# Reading the interface of a GemA minibinder

The target was regulatory protein GemA from a Hyphomicrobiales bacterium.

Target sequence: MARDALLAQIHIAKKEVGMDDDTYRLFLENTTGRTSSKGMSDRMKRSVITAFKDKGWKPSTRKKSAKQRYIPKANDARARMIFGLWTELGKLGGLDKPNRAGLFSFCRRMTKERHAPDGIDNPDWLTENEDFDSIIIPLKRMIERRELEILNK

Starting binder: MLELVEKLLEMVEEEREVLAKIYRAIRAKFEELENAGGPEIDTEFVIEMMWIVFLADAKASDFQDFLEDEKEELEEQ

The two are predicted to dock like this:
Amino acid sequence: MARDALLAQIHIAKKEVGMDDDTYRLFLENTTGRTSSKGMSDRMKRSVITAFKDKGWKPSTRKKSAKQRYIPKANDARARMIFGLWTELGKLGGLDKPNRAGLFSFCRRMTKERHAPDGIDNPDWLTENEDFDSIIIPLKRMIERRELEILNK
Amino acid sequence: MLELVEKLLEMVEEEREVLAKIYRAIRAKFEELENAGGPEIDTEFVIEMMWIVFLADAKASDFQDFLEDEKEELEEQ
């Protein structure tokens, strides 16, 4: 599919200009010597795109970003789970800073790769499964490890 | 149009740098209050300020992504 991005652009240009098939075939023939786009090189495809632009076609490329970052605060059960796991680990003595600042620092570190540069501090601001998992899974493992340490004393 | 997009990208990057500085200043106060056991009402206000700046940066990031896509398309011309 990526190798056909130029062909996709040609088909968009044909449609946006309102060119019928007979006119399109003549246009291709005049531009490249071919009556069909099948088997055209990237150079030939770029020549066709340039020819469309010369006829006044303006690429319609100002689609909005698919990613909207406005995120209302959520009351998600998984956020409540994260707070609970932090409290449990703190009660087991598994944390240097068993307070909310410590939790925010942990969440920030665990989400920093996906949310550069600062990650997401507050579990209440999480929305993506991957971000929840990056926090919940390690916390559960830390609790299990701490419980084993206590048992083996 | 490429020149405009490139200039706006520089400006958005500067905006995000300032927002990051603001966020970190507010977070430092949050950490101070939490570690000292400060009043919950004060800590809640600071968290709300962090939220507001977080949203502002999220919107700047969305605009940056949009501009990067536009830059890439314009460079193919």

All structures here were computed, and the binding outcomes are predictions drawn from them rather than measurements.

## Binder helix 2 and target Trp125

In round 1, mutating binder Trp51 to Lys and Ala58 to Lys was predicted to help binding greatly. Trp51 had rested against target Ile71 and Trp125. In the shifted pose, Lys51 kept only Trp125, and Lys58 had no steady partner. Lysine's long hydrocarbon stem can lie along an aromatic ring, but the contacts did not explain the gain. This variant became the current lead.

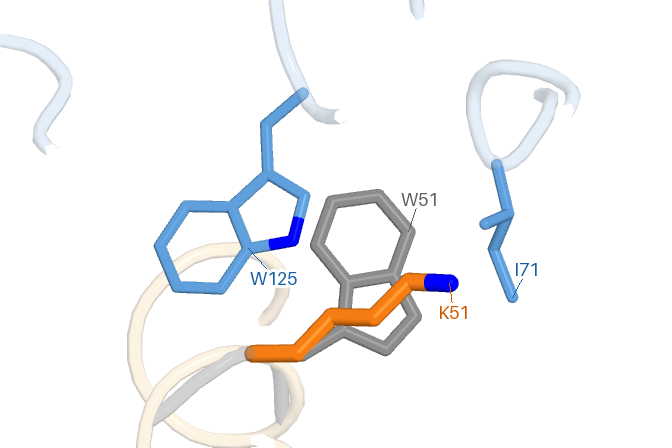
Binder Trp51 to Lys near target Ile71 and Trp125, with the old side chain gray, the new one orange and target residues blue. Throughout, dashed lines are the polar contacts of just the one model drawn; some don't hold up in repeat predictions, and the text doesn't count them.

Round 2, Phe54 to His with Asp62 to Arg, probably impaired binding, according to the models. Phe54 had touched target Ile120 and Trp125, whereas the smaller, more polar His54 reached only Trp125. Arg62 lost a faint contact with target Gln68. Poorer hydrophobic packing was a plausible cause, and the lead stayed.

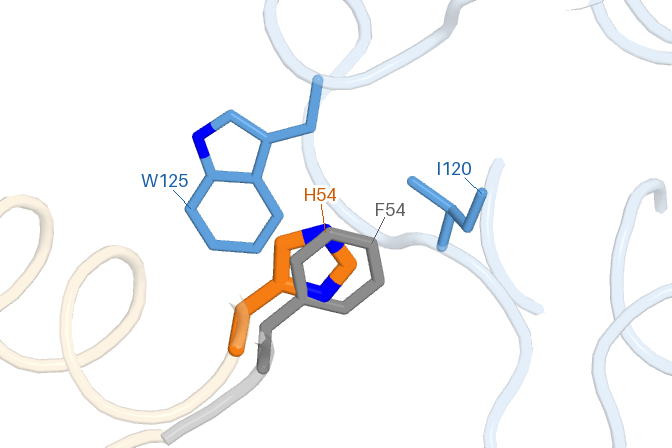
Binder Phe54 to His beside target Ile120 and Trp125.

## Side chains along both helices

With Tyr23 to Ala and Glu31 to Lys in round 3, the complex was expected to form far less readily. In the lead, Tyr23 hydrogen-bonded to target Asp121 and lay against Trp125, while binder Glu31 formed a salt bridge with target Arg108. The variant could not be placed reliably, but removing the ring or facing arginine with another positive charge could each have hurt.

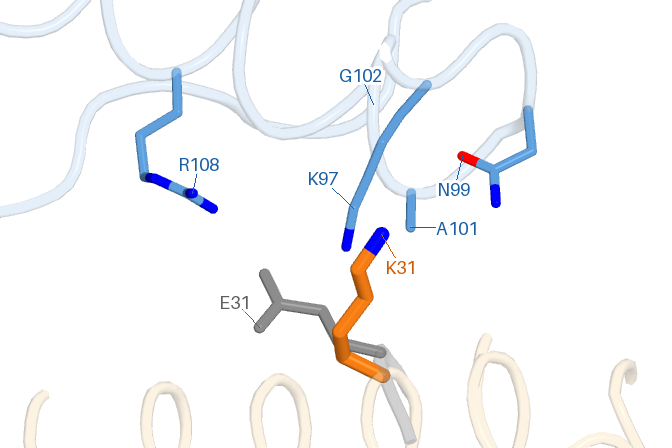
Binder Glu31 to Lys, overlaid on the earlier pose near target Lys97, Asn99 and Arg108.

Under round 4's Phe54 to Leu and Glu68 to Arg, the predicted interface became much weaker, with no dependable pose. Glu68 had lacked a steady partner, so suspicion fell on leucine being a poor substitute for a flat ring against target Ile120 and Trp125.

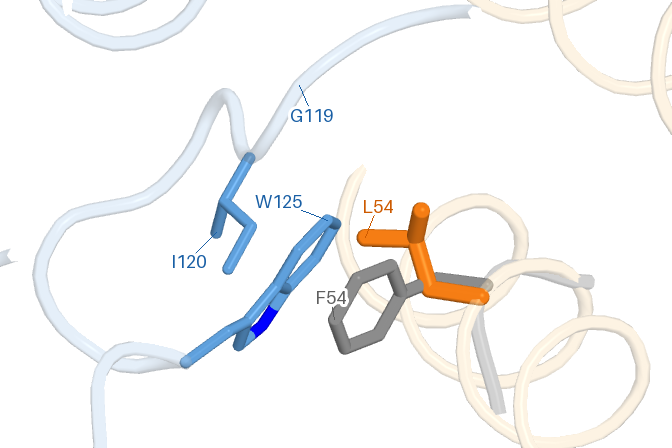
Binder Phe54 to Leu, overlaid on the earlier pose near target Ile120 and Trp125.

In round 5, Arg16 to Lys and Glu34 to Arg were predicted to hinder binding severely. Arg16 had hydrogen-bonded to the backbone of target Ala116, and binder Glu34 had engaged both the backbone and the charge of target Arg100. No trustworthy pose emerged, though repulsion between the arginines was a reasonable guess.

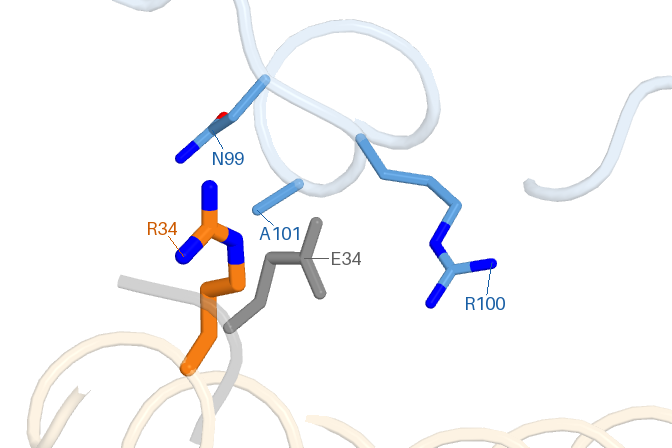
Binder Glu34 to Arg, overlaid on the earlier pose near target Asn99, Arg100 and Ala101.

Round 6, Glu44 to Ser with Asp69 to Ala, probably made little difference to modelled binding. Ser44 gave up a salt bridge to target Arg100. As the pose shifted, the previously unengaged position 69 grazed target Ala8, and binder Leu55 met target Tyr70. The bridge seemed dispensable or compensated for, and neither mutation was kept.

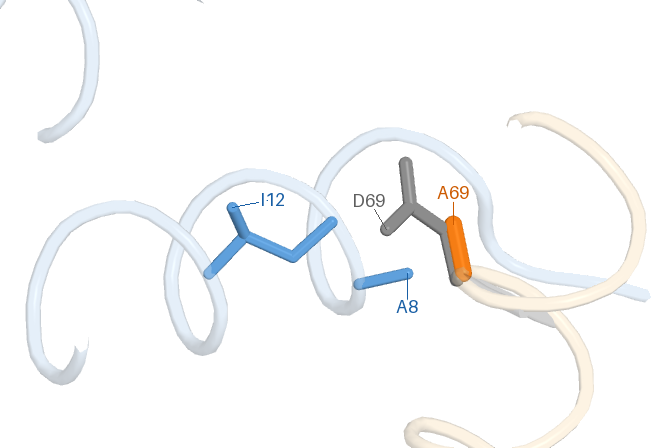
Binder Asp69 to Ala near target Ala8 and Ile12.

With Lys51 to Pro and Phe54 to His in round 7, the complex was expected to form much less readily. Pro51 still touched target Trp125, but His54 again missed target Ile120, and binder Met50 came away from Trp125. Proline lacks the backbone NH that a helix uses, so it may have compounded the packing loss.

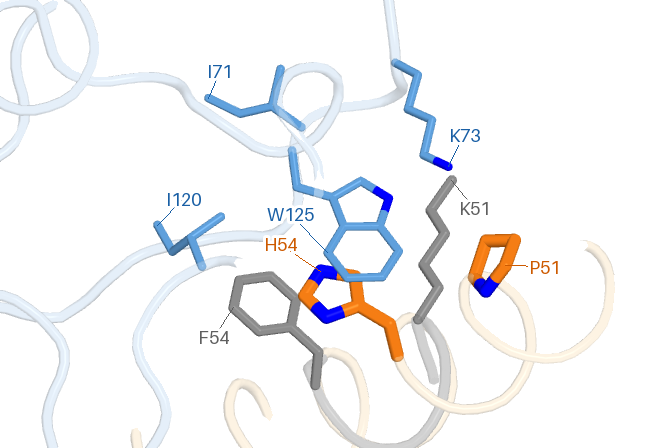
Binder Lys51 to Pro and Phe54 to His near target Ile71, Lys73, Ile120 and Trp125.

Under round 8's Tyr23 to Phe and Lys58 to Gln, the computed interface became far weaker, and its geometry uncertain. Phenylalanine kept the ring but lacked the hydroxyl that had bonded to target Asp121. That looked the likelier cause, since Lys58 had no steady contact in this lead.

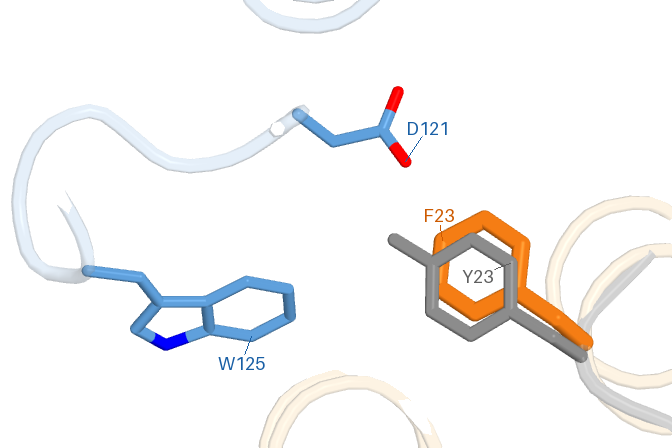
Binder Tyr23 to Phe, overlaid on the earlier pose near target Asp121 and Trp125.

## Around target Arg100

In round 9, Glu44 to Gln and Asp62 to Arg were predicted to help binding. The salt bridge from position 44 to target Arg100 dwindled to a glancing contact, Arg62 lost the light touch on target Gln68, and the pose shifted. These losses did not explain the gain, although making a very acidic binder less negative may have mattered. Both mutations joined Lys51 and Lys58 in the current lead.

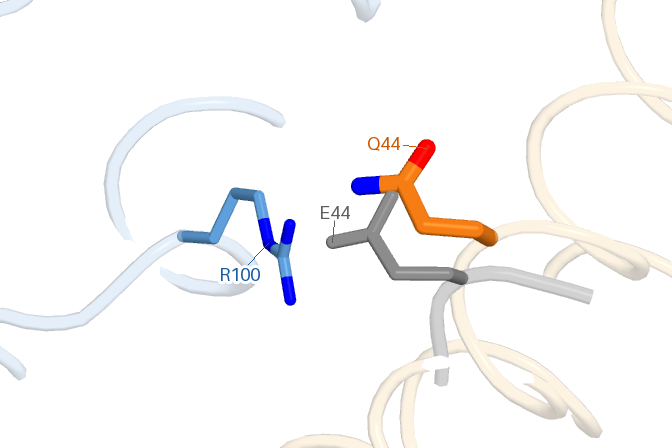
Binder Glu44 to Gln beside target Arg100.

Round 10, Asn35 to Asp with Glu40 to Trp, probably impaired binding, going by the prediction. Asp35 kept the hydrogen bond to target Asn99 and added a salt bridge to target Lys97. In a shifted pose, Trp40 touched target Val17, Met19, Thr23 and Arg100 and made a backbone hydrogen bond with target Lys55. Losing Glu40's salt bridge to Arg100 may have outweighed these additions.

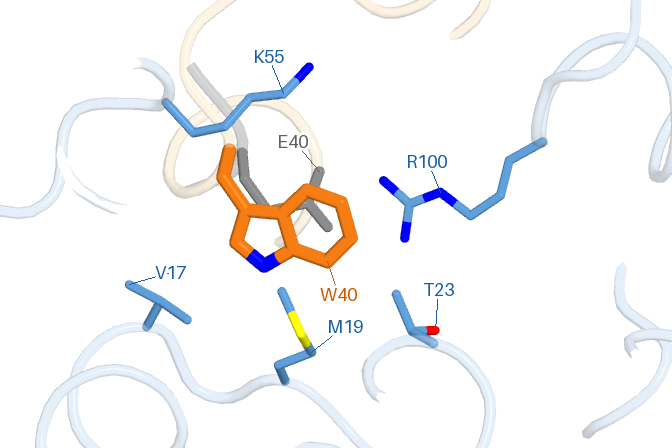
Binder Glu40 to Trp among target Val17, Met19, Thr23, Lys55 and Arg100.

With Ala20 to Gln and Ile47 to Tyr in round 11, the complex was expected to form less readily. Position 20 went from brushing target Asp118 to resting on Pro117, while Tyr47 left target Arg100 for Phe104 and a hydrogen bond to Asn122. The accompanying shift may have been the cost: binder Arg27, Phe30 and Lys58 lost their links to target Asp118, Ala101 and His115, respectively.

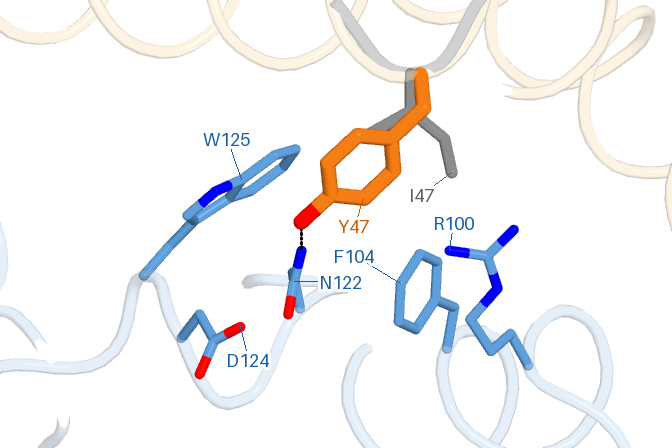
Binder Ile47 to Tyr near target Arg100, Phe104 and Asn122.

## The target's acidic loop and nearby rings

Under round 12's Arg27 to Pro and Lys51 to Asn, the predicted interface became much weaker, with no reliable placement. Arg27 had bridged to target Asp118 and Asp121, and binder Lys51 had leaned on target Trp125. Proline removed a charge and may have distorted helix 1, while asparagine offered less hydrocarbon for packing.

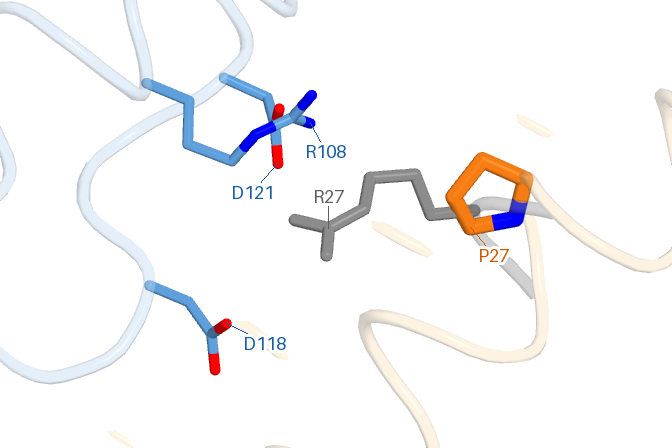
Binder Arg27 to Pro, overlaid on the earlier pose near target Arg108, Asp118 and Asp121.

In round 13, Tyr23 to Phe and Lys59 to Tyr were predicted to hinder binding badly, again leaving the pose unresolved. Lys59 had no steady partner. Phe23 had now fared poorly alongside different mutations, which strengthened the inference that the hydroxyl's bond to target Asp121 mattered.

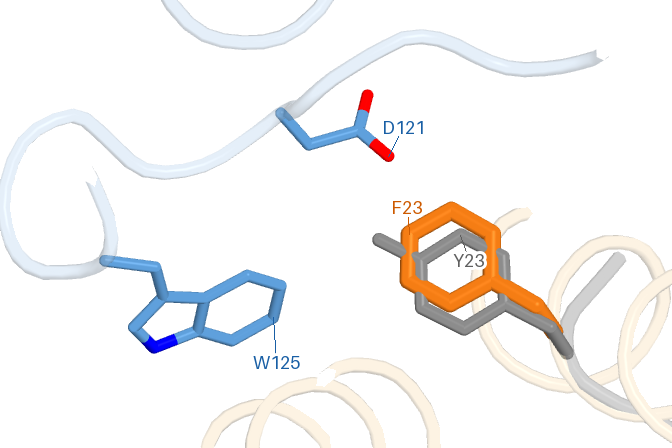
Binder Tyr23 to Phe, superimposed on the earlier pose beside target Asp121 and Trp125.

Round 14, Phe30 to Leu with Phe54 to Trp, probably impaired modelled binding greatly. Trp54 retained target Ile120 and Trp125, but Leu30 lost target Arg100 and Ala101, keeping only Phe104. Binder Asn35 and Lys58 also lost their hydrogen bonds. Reduced coverage at position 30 was a plausible cause, though extra bulk at 54 could have contributed.

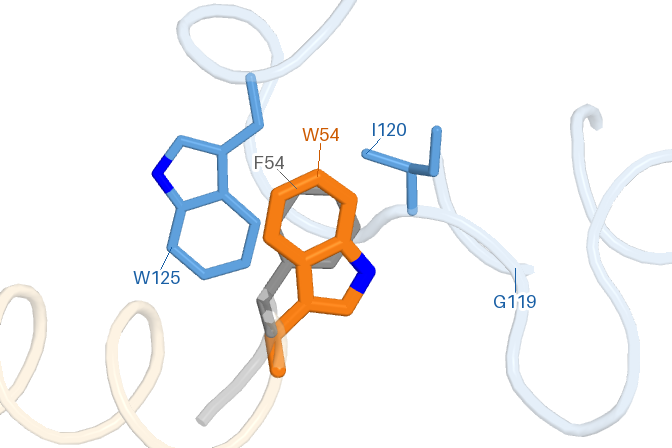
Binder Phe54 to Trp near target Gly119, Ile120 and Trp125.

## Target Asn99 to Phe104

With Arg27 to Lys and Glu34 to Arg in round 15, the complex was expected to form far less readily, and no convincing pose appeared. Lysine kept the charge but perhaps could not span target Asp118 and Asp121 as arginine had. Arg34 again replaced an acidic partner of target Arg100 with a like charge.

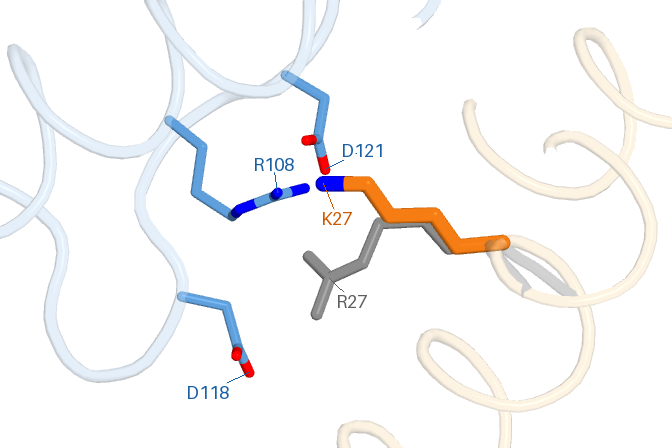
Binder Arg27 to Lys, overlaid on the earlier pose near target Arg108, Asp118 and Asp121.

Under round 16's Glu40 to Val and Ile47 to Lys, the computed interface became much weaker. Val40 lost the salt bridge to target Arg100. Lys47 touched target Phe104 but put a positive charge near Arg100, where isoleucine had packed. New contacts with target Tyr70 and Lys15 apparently did not compensate.

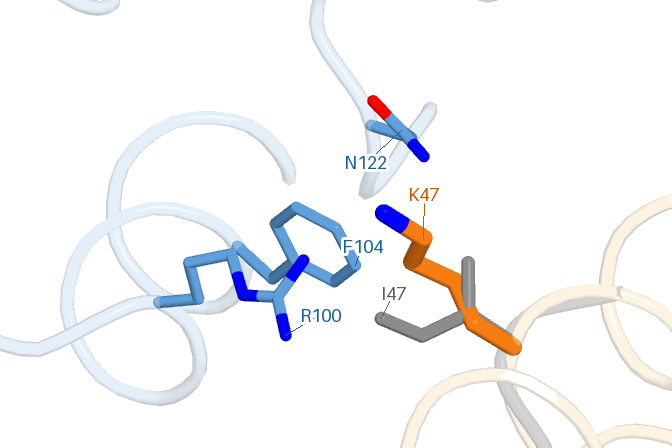
Binder Ile47 to Lys near target Arg100, Phe104 and Asn122.

In round 17, Glu34 to Asp and Lys51 to Tyr were predicted to be roughly neutral for binding. Asp34 preserved the salt bridge and backbone bond to target Arg100 and added hydrogen bonds to target Asn99 and the Ala101 backbone. Tyr51 kept target Trp125 and bonded to the backbones of target Ile71 and Lys73. A shorter acid and an aromatic ring seemed tolerated together, but neither was carried forward.

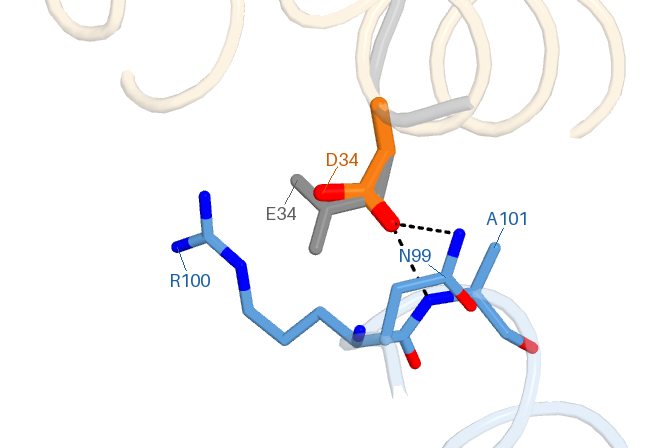
Binder Glu34 to Asp beside target Asn99, Arg100 and Ala101.

## What GemA wants from a binder

The best design was the lead from round 9, predicted to bind far better than the start. It carried Trp51 to Lys, Ala58 to Lys, Glu44 to Gln and Asp62 to Arg.

Final binder: MLELVEKLLEMVEEEREVLAKIYRAIRAKFEELENAGGPEIDTQFVIEMMKIVFLADKKASRFQDFLEDEKEELEEQ

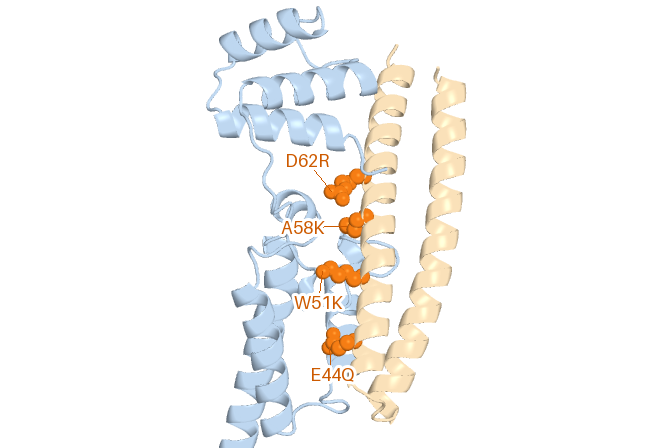
The final complex, with the target pale blue, the binder pale orange and the mutated side chains as orange spheres.

Because mutations came in pairs, preferences at single positions remained inferences. On binder helix 1, the predictions favored Tyr23 with its hydroxyl toward target Asp121, Arg27 facing target Asp118 and Asp121, and the Phe30 ring across target Arg100, Ala101 and Phe104. They also favored an acid at binder position 31 for target Arg108, and acids at 34 and 40 for target Arg100.

On helix 2, they favored nonpolar Ile47 beside target Arg100, and Phe54 against target Ile120 and Trp125. Position 51 seemed more permissive. The retained mutations made the binder less negative while sparing those central contacts. The models argued against new positive charges facing target Arg100 or Arg108, prolines within the helices, smaller replacements for the phenylalanines at 30 and 54, and bulky residues that gained contacts at the expense of established ones.